The target is a DUF1858 domain-containing protein from an unclassified member of candidate division Zixibacteria; the sequence used may be a single domain of it. Its site spans helices and loops, mixing hydrophobic side chains with glutamates and exposed backbone. The binder is an antibody Fv.

Target sequence: MTNITKDMTIGEILAKCPNAGPVIQKYFHGGCWHCPAIKMETLEMGAQLHGHDVNKIIAELTALVRDGNA

Starting binder: VH: QVQLQESGPGLVKPSQTLSLTCTVSGGSITSSSYRWSWIRQPPGKGLEWIGVINSRGGTYYSPSLKSRVSISWDTSKNQFSLKLSSVTPADTAVYYCARTDLYDTAYALDYWGQGTMVTVSS VL: QSALTQPPSVSGTPGQSVTISCAGANNDLESYNFLSWYQQLPGTAPKLMIYKDDVRPSGIPDRFSGSKSGNTASLTISGLQAEDEADYYCASFIKGAPTVFGTGTKLTVL

Computed backbone of the complex, before any changes:
């Protein structure tokens, strides 16, 4: 899976991109990012609730996937 | 013990803004384990989730209502509030505030206010 | 449009067991979506009865039990009592819809 979309849940992202943890923690560390509820949230919902631009998070995750391939 | 109480006008005219406040006692609305939700129930019908405010003031709204909904808070009074703009008779409902538990119950609504009836009529 | 469908009504007599179903529209209920159950007595606010599919909050009688298998969750009430007559709602966090209530079930006792 190379495409990260705003409609993916945090759980889906973590399952498909194991290296995503540090990026998720960076944007959501002030909340309960390890708790069961966060895994059910979409990236868009989490970004909105924490006051972040979802497109910025997608860009970082996308770069991480590309760097992992290189 | 956490208790929630809704307050606000029971009658609102069409096209006006419905405004309700939930006062929370026995716990802080800034606790990071909880979020604070509004839910409504038209007479004789089911429950409909409206939106949520988190412990830092961020909000998320039901897609069907998000163009008309605003949830805000006043941390000094331990209150959070709902505004629903451009109301019609279809917005007539009992409105509940509730606590959303993120950690122990994984998004369950473990405490509810008693509800307040809001009628939208000329 | 609710993604969680419940039967409109169920009935039973005192002492029976009744089961209320809650069916999701997609596979999302199966893997990531914890489900809760609420009892709403006439004229009152809903009360949390079950969370995380099958866990009872403190103070809820053990005759209330929940389960979830595949895309369907169930609330079972054993030893049915007259005071159990109420509306029951499931609720879950469905992908793209952060809190969705089921369509609701009226339980009639005798």
């Amino acid at each position: 899976m190379t495409n990260i979309t705003k409609d993916m849940t945090i759980g889906e992202i973590l399952a498909k991109c194991p290296n995503a943890g540090p990026v998720i923690q960076k944007y959501f560390h002030g909340g309960c990012w390890h708790c069961p509820a966060i895994k059910m949230e979409t990236l868009e919902m989490g970004a909105q609730l924490h006051g972040h631009d979802v497109n910025k998070i997608i860009a970082e995750l996308t770069a991480l996937v590309r760097d992992g391939n290189a | 013990q956490v208790q929630l109480q809704e307050s606000g006008p029971g009658l609102v005219k069409p096209s006006q803004t419905l405004s309700l406040t939930c006062t929370v006692s026995g716990g802080s609305i800034t606790s990071s384990s909880y979020r604070w939700s509004w839910i409504r129930q038209p007479p004789g019908k089911g429950l409909e989730w409206i939106g949520v405010i988190n412990s830092r003031g961020g909000t998320y709204y039901s897609p069907s209502l998000k163009s008309r909904v605003s949830i805000s808070w006043d941390t000094s009074k331990n209150q959070f509030s709902l505004k629903l703009s451009s109301v019609t008779p279809a917005d007539t409902a009992v409105y509940y505030c509730a606590r959303t538990d993120l950690y122990d119950t994984a998004y369950a609504l473990d405490y509810w206010g008693q509800g307040t009836m809001v009628t939208v009529s000329s | 449009q609710s993604a969680l469908t419940q039967p409109p009504s169920v009935s039973g007599t005192p002492g029976q067991s009744v089961t209320i179903s809650c069916a999701g529209a997609n596979n999302d209920l199966e893997s990531y979506n914890f489900l809760s159950w609420y009892q709403q007595l006439p004229g009152t606010a809903p009360k949390l009865m079950i969370y995380k599919d099958d866990v009872r909050p403190s103070g809820i009688p053990d005759r209330f039990s929940g389960s979830k298998s595949g895309n369907t969750a169930s609330l079972t009430i054993s030893g049915l009592q007259a005071e159990d007559e109420a509306d029951y709602y499931c609720a879950s966090f469905i992908k793209g819809a952060p809190t969705v209530f089921g369509t609701g079930t009226k339980l009639t006792v005798l």

All structures and outcomes here are computed predictions, with no experimental test behind them. Numbering runs sequentially along each chain. Binder residues are marked heavy or light, and unmarked residues belong to the target.

## Mutant 1

With heavy Y60L and light F34L in place, the binder is predicted to match the running best, here the starting design. In CDR-H2, heavy Leu60 covers Met45, Gln48 and Leu49 as the tyrosine does. In CDR-L1, light Leu34 keeps Met40 and trades Pro36 for Ala37, while light Tyr32 picks up Met40. These largely hydrophobic patches seem not to require aromatic partners. Neither swap is kept.

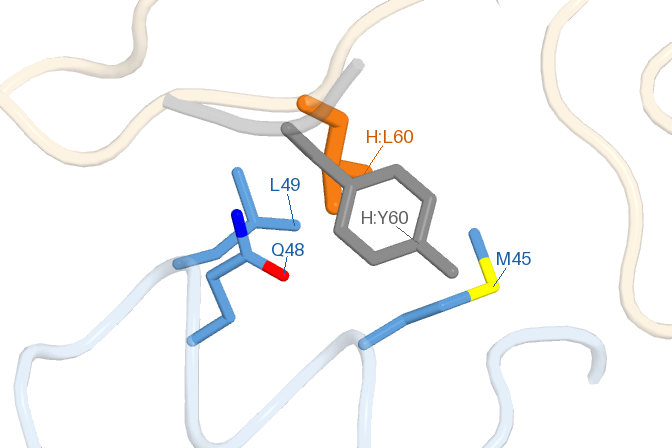
Heavy Y60L beside Met45, Gln48 and Leu49, with the old side chain gray, the new one orange and target residues blue. Dashes in these pictures mark polar contacts in a single prediction; some don't hold up in repeat predictions, and the text doesn't count them.

## Mutant 2

Following heavy S32Y/S33Y and light K95R, the complex shows improved predicted binding. The CDR-H1 serines make no lasting contact, whereas heavy Tyr32 reaches Gly31 and Cys32, and heavy Tyr33 lies against Cys32 and Cys35. In CDR-L3, light Arg95 retains the Glu12 salt bridge and exchanges contact with Thr9 for a hydrogen bond to the Asp7 backbone. Covering the cysteine-bearing loop with rings plausibly helps, though no swap is tested alone. All three carry forward.

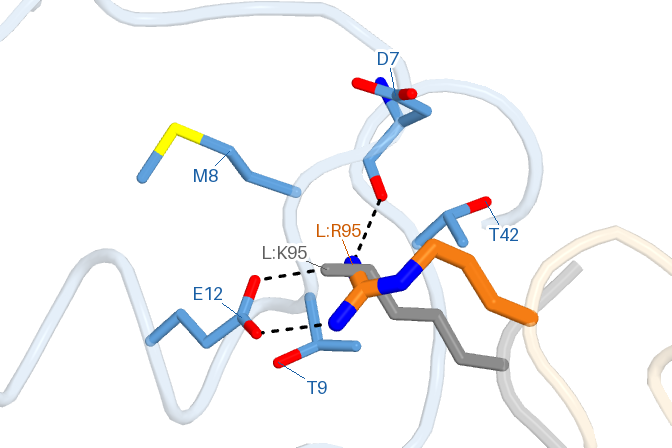
Light K95R with Asp7, Thr9 and Glu12.

## Mutant 3

Carrying heavy Y60D and light N33G/F93Y, the binder is severely impaired in predicted binding relative to the running best. It cannot be placed reliably on the target, so its new contacts are unknown. Aspartate would bring a charge beside Met45 and Leu49, the added hydroxyl could crowd the spot where light Phe93 meets Met40, Glu41 and Met45, and glycine might loosen CDR-L1. The swaps are dropped.

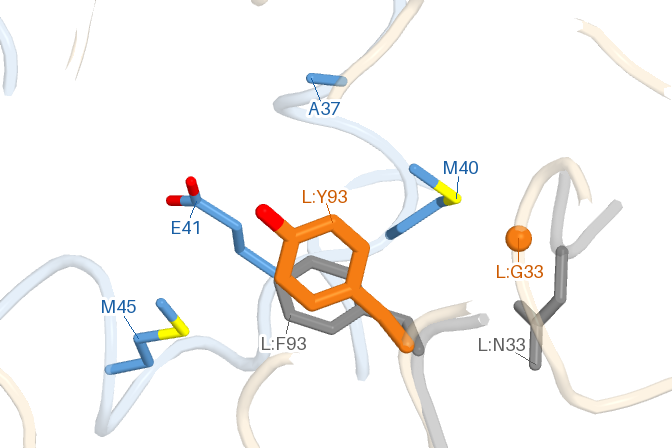
Light N33G/F93Y laid onto the earlier design's pose, near Met40, Glu41 and Met45.

## Mutant 4

The mutant with heavy Y32K and light E30R/P98A is modelled as roughly equivalent to the running best. Light Arg30 turns a like-charge encounter with Glu12 into a salt bridge, and light Ala98 still meets Met45. Heavy Lys32, however, holds Gly31 and loses Cys32. The gain and loss may cancel, and the running best stands.

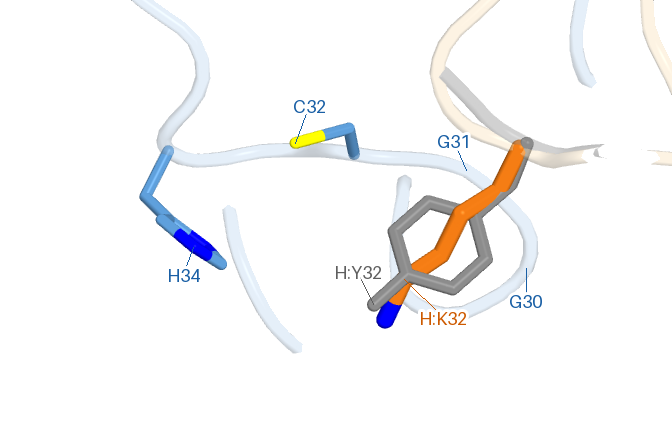
Heavy Y32K alongside Gly31 and Cys32.

## Mutant 5

Looking at heavy S31N/Y60L and light F34L, the predicted binding verdict is favorable. Heavy Leu60 preserves the contacts with Met45, Gln48 and Leu49, and light Leu34 stays on Met40, joined by light Tyr32. Heavy position 31 has no stable contact before or after. The leucine pair is neutral in mutant 1, so the asparagine or the changed background may matter, but the contacts do not explain the gain. This becomes the running best.

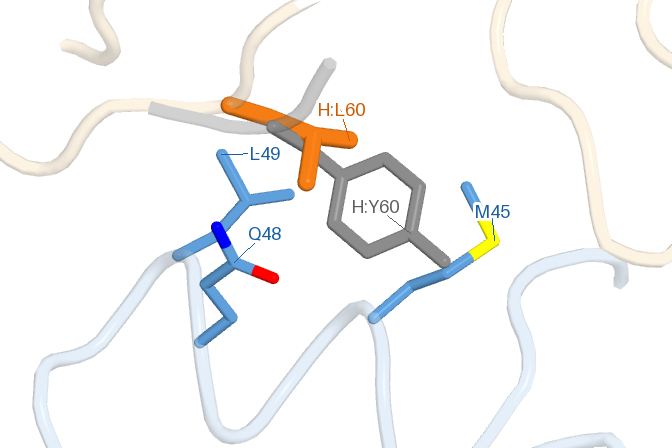
Heavy Y60L against Met45, Gln48 and Leu49.

## Mutant 6

With heavy G58F/T59I in place, the binder is predicted to fall far short of the running best. Heavy Phe58 spreads over Leu49, His50 and Gly51, and the heavy Ile59 backbone hydrogen-bonds to Gln48. Meanwhile heavy Arg56 loses its bond to the Gly30 backbone, and heavy Leu102 leaves Ala37. Glycine allows backbone shapes that other residues resist, so replacing it may distort CDR-H2. Both swaps are discarded.

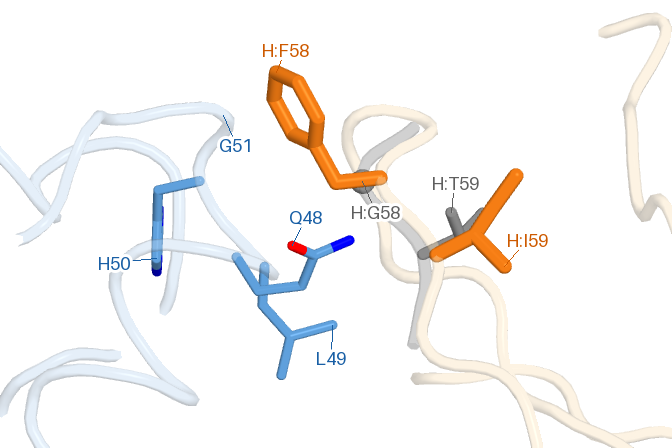
Heavy G58F/T59I with Gln48, Leu49, His50 and Gly51.

## Mutant 7

Following heavy A106V and light R95K, the complex shows essentially unchanged computed binding. In CDR-H3, valine rests on Pro36 and Ala37, where alanine only grazes the latter. Light Lys95 keeps the Asp7 backbone bond and meets Thr9 and Thr42, but lacks the Glu12 salt bridge. Extra nonpolar contact may offset that loss. Neither swap is adopted.

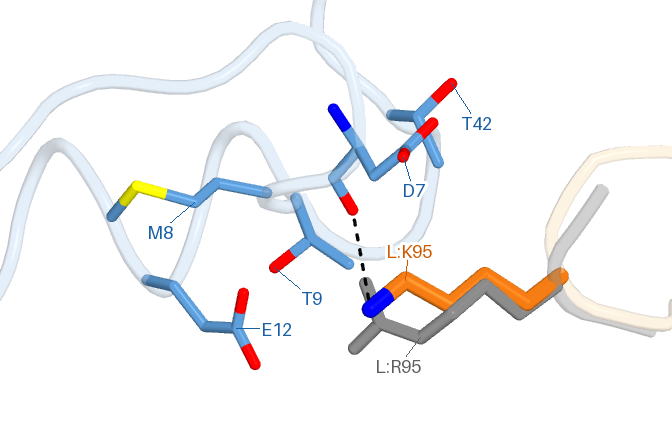
Light R95K among Asp7, Thr9, Glu12 and Thr42.

## Mutant 8

Carrying heavy Y103T and light F93S, the binder is expected to bind far more weakly than the running best. Light Ser93 gives up the phenylalanine's contacts with Met40, Glu41 and Met45, and heavy Thr103 in CDR-H3 only brushes Cys35, which the tyrosine covers. Small polar side chains probably leave gaps where the rings sit. The mutant is set aside.

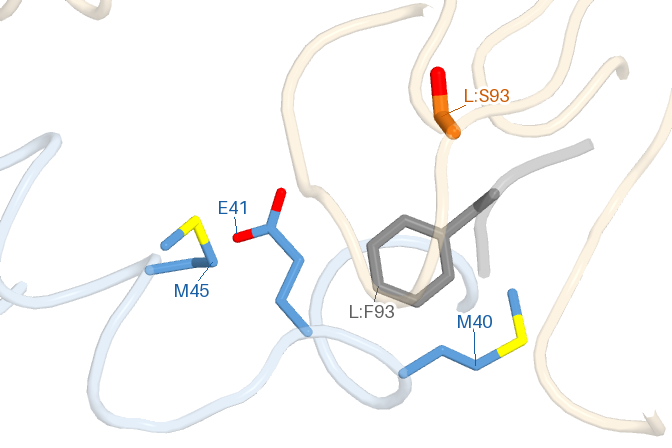
Light F93S with Met40, Glu41 and Met45.

## Mutant 9

The mutant with heavy R56S/Y107W and light L34P behaves in the prediction as a compromised binder. Heavy Ser56 loses the arginine's hold on Gly30. In CDR-H3, heavy Trp107 remains against Ala37 and Glu41, but its hydrogen bond goes to the Ala37 backbone instead of Glu41. Light Pro34 still meets Met40, though proline may strain the backbone. Any of these could contribute, and none is kept.

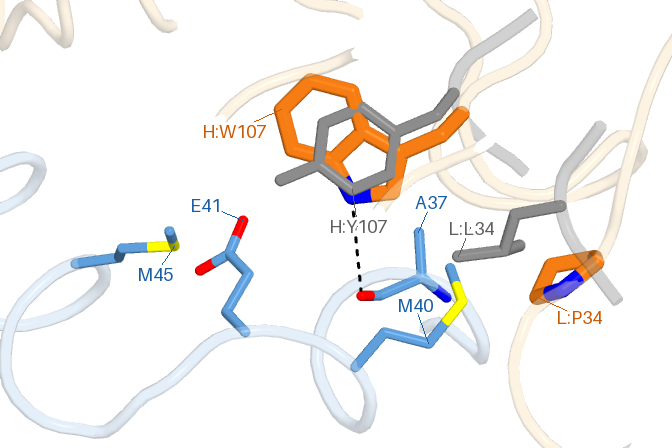
Heavy Y107W and light L34P near Ala37, Met40 and Glu41.

## Mutant 10

Looking at heavy Y33F/N54Q/L102P, the computed verdict is strongly unfavorable. Heavy Phe33 comes away from Cys32 and Cys35, the longer heavy Gln54 misses the hydrogen bond to the Leu49 backbone, and heavy Pro102 loses the leucine's close fit on Cys35 and Ala37. Heavy Arg56 also loses its Gly30 bond. Such widespread loosening suggests shifted loops, perhaps partly from proline in CDR-H3. The running best is unchanged.

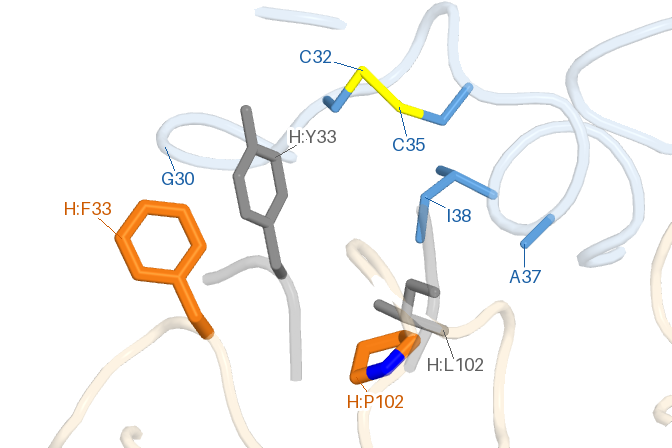
Heavy Y33F/L102P with Cys32, Cys35, Ala37 and Ile38.

## Mutant 11

With heavy L102W/Y103F/Y107L in place, the modelled binder appears to underperform the running best by a wide margin. Heavy Trp102 keeps Ala37 but not Cys35, and heavy Phe103 moves from Cys35 to Cys32. Heavy Leu107 meets Ala37 and Met40 but has no hydroxyl for Glu41. Heavy Tyr32 and heavy Tyr33 lose their cysteine contacts, so the remodelled CDR-H3 may displace CDR-H1. Nothing carries forward.

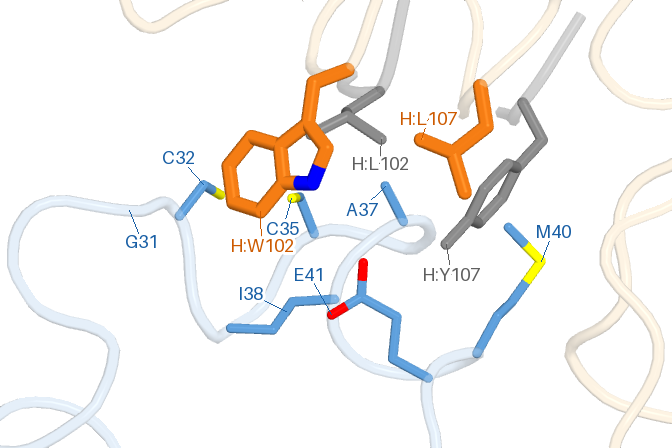
Heavy L102W/Y107L around Cys35, Ala37, Met40 and Glu41.

## Mutant 12

Following heavy Y33F/G58R/Y107F, the complex shows greatly impaired predicted binding. Heavy Phe33 holds Cys32 and Cys35 this time, while heavy Phe107, lacking the hydroxyl, loses Glu41. Heavy Arg58 reaches Leu49, His50 and Gly51, yet as in mutant 6, added contact at this glycine position accompanies a large setback. Either of the latter swaps could be responsible, and all three are dropped.

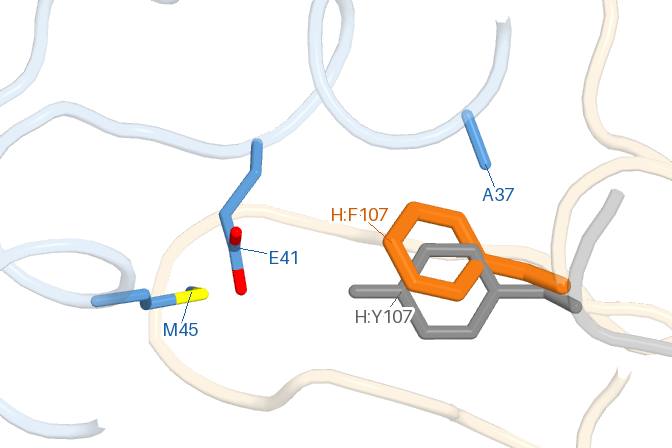
Heavy Y107F beside Ala37, Glu41 and Met45.

## Mutant 13

Carrying heavy T59R/L60M/Y103G, the binder is impaired in modelled binding compared with the running best. Heavy Met60 covers the same patch as leucine, and heavy Arg59 bonds to Gln48 through its backbone. Heavy Gly103 only skims Cys35 and Pro36, making the missing ring a plausible cost, though not an isolated one. The swaps are not retained.

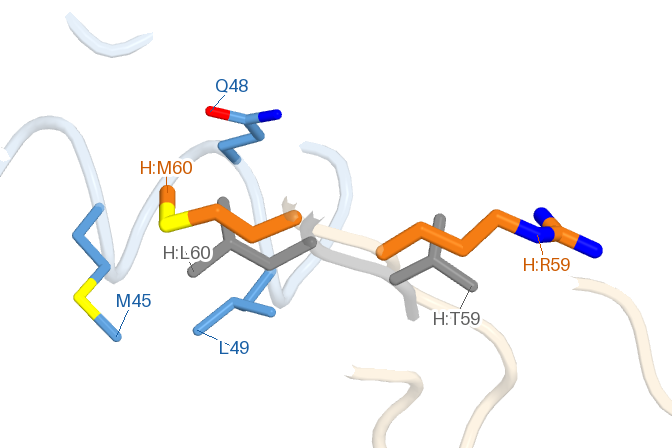
Heavy T59R/L60M with Met45, Gln48 and Leu49.

## Mutant 14

Mutant heavy T59K/Y103M/A106F is predicted to be a weaker binder. Heavy Lys59 stays at the fringe of Gln48 and Leu49, heavy Met103 keeps Cys35, and heavy Phe106 extends across Pro36, Ala37 and Met40. Heavy Tyr32 loses Gly31, but otherwise the contacts offer little explanation. The running best stays.

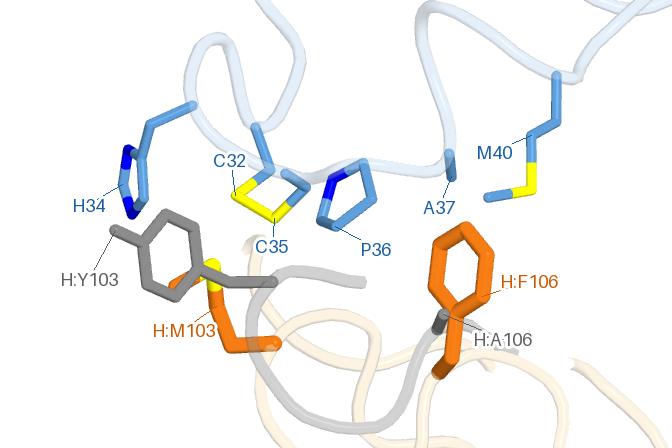
Heavy Y103M/A106F near Cys35, Pro36, Ala37 and Met40.

## Mutant 15

Looking at heavy N54D/S55Y/R56S, the predicted verdict is unfavorable. Heavy Tyr55 gains hydrogen bonds to the backbone of His29 and Gly31. However, heavy Asp54 loses the Leu49 backbone bond, heavy Ser56 loses the Gly30 bond, and heavy Leu102 trades Cys35 for Ile38. Aspartate cannot donate a hydrogen bond as asparagine does, which may be part of the cost. These swaps are left behind.

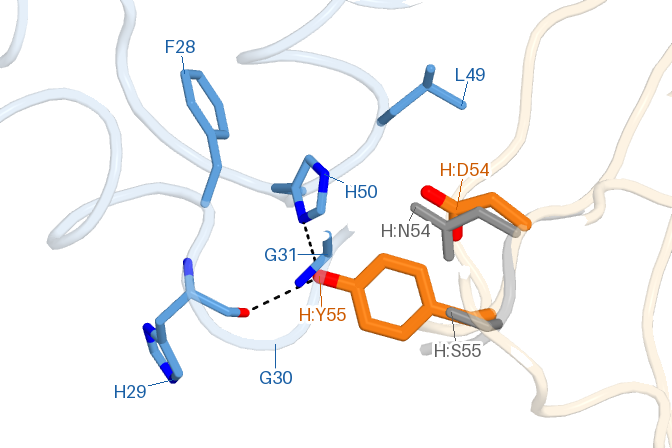
Heavy N54D/S55Y among His29, Gly30, Gly31, Leu49 and His50.

## Mutant 16

With heavy N54T/R56T/L60W in place, the binder is expected to underperform the running best. Heavy Thr54 preserves the Leu49 backbone bond, but heavy Thr56 makes no bond to Gly30. Heavy Trp60 keeps Met45 and Gln48 while shifting from Leu49 to Glu44. The shorter threonine or an oversized ring could explain the decline. None is carried on.

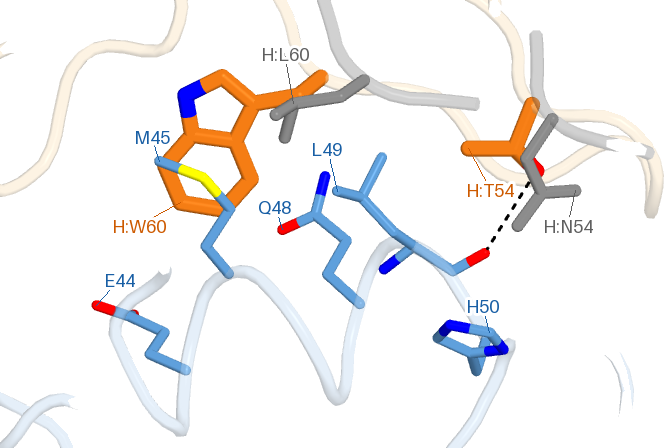
Heavy N54T/L60W with Glu44, Met45, Gln48 and Leu49.

## Mutant 17

Following heavy R56S/L60A and light P98R, computed binding is sharply impaired. No trustworthy arrangement of the complex emerges, so only the old contacts offer clues. Serine would probably fall short of Gly30, alanine would uncover Met45 and Leu49, and arginine would put a bulky charge where light Pro98 meets Met45. The mutant is discarded.

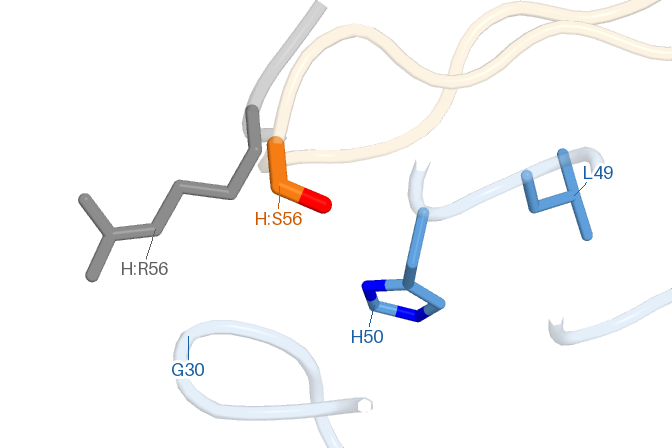
Heavy R56S superimposed on the earlier design's pose, near Gly30, Leu49 and His50.

## Mutant 18

Carrying heavy R35Y/Y107G, the binder is improved in predicted binding over the running best. In CDR-H1, heavy Tyr35 replaces the arginine's salt bridge to Glu41 with a hydrogen bond and adds contact with Leu49. Heavy Gly107 gives up Glu41 and scarcely reaches Ala37. Heavy Leu102 gains Ile38, heavy Tyr103 gains Pro36, and the Gly30 backbone bond passes from heavy Arg56 to heavy Ser55. Removing one tyrosine may make room for another to serve Glu41, though neither swap is tested alone. Both are kept.

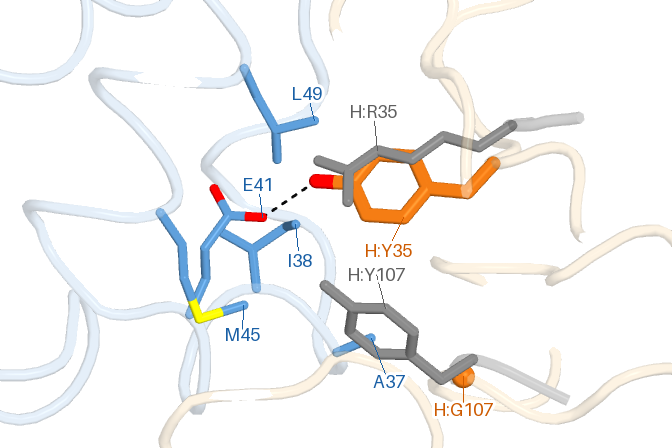
Heavy R35Y/Y107G with Ala37, Ile38, Glu41 and Leu49.

## The resulting design

Mutant 18 is the overall best, combining heavy S31N/S32Y/S33Y/R35Y/Y60L/Y107G with light F34L/K95R. It is predicted to bind far better than the start, with moderate confidence in the modelled interface.

Final binder: VH: QVQLQESGPGLVKPSQTLSLTCTVSGGSITNYYYYWSWIRQPPGKGLEWIGVINSRGGTLYSPSLKSRVSISWDTSKNQFSLKLSSVTPADTAVYYCARTDLYDTAGALDYWGQGTMVTVSS VL: QSALTQPPSVSGTPGQSVTISCAGANNDLESYNLLSWYQQLPGTAPKLMIYKDDVRPSGIPDRFSGSKSGNTASLTISGLQAEDEADYYCASFIRGAPTVFGTGTKLTVL

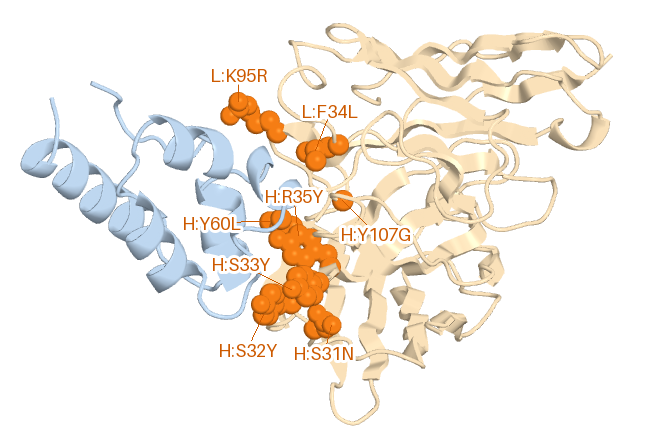
The whole final complex, with the target pale blue, the binder pale orange and side chains that differ from the start as orange spheres.

## What the target wants

The predictions favor aromatic cover for the stretch from Gly31 to Pro36, supplied by tyrosines at heavy 32, 33 and 103, with heavy Leu102 against Cys35, Ala37 and Ile38. Around Met40, Met45 and Leu49 they favor nonpolar partners: leucines at heavy 60 and light 34, phenylalanine at light 93 and a compact residue at light 98.

The favored polar contacts are a hydrogen-bond donor at heavy 54 for the Leu49 backbone, a CDR-H2 bond to the Gly30 backbone, and arginine at light 95 for Asp7 and Glu12. Glu41 appears to suit a tyrosine hydroxyl, best supplied from heavy 35 with glycine at heavy 107.

The predictions disfavor mutants with bulk at heavy 58, small residues at heavy 103 or light 93, replacements for heavy Arg56 or heavy Leu102, or charges at heavy 60 or light 98. Because every mutant combines swaps, each of these preferences is an inference from groups of changes.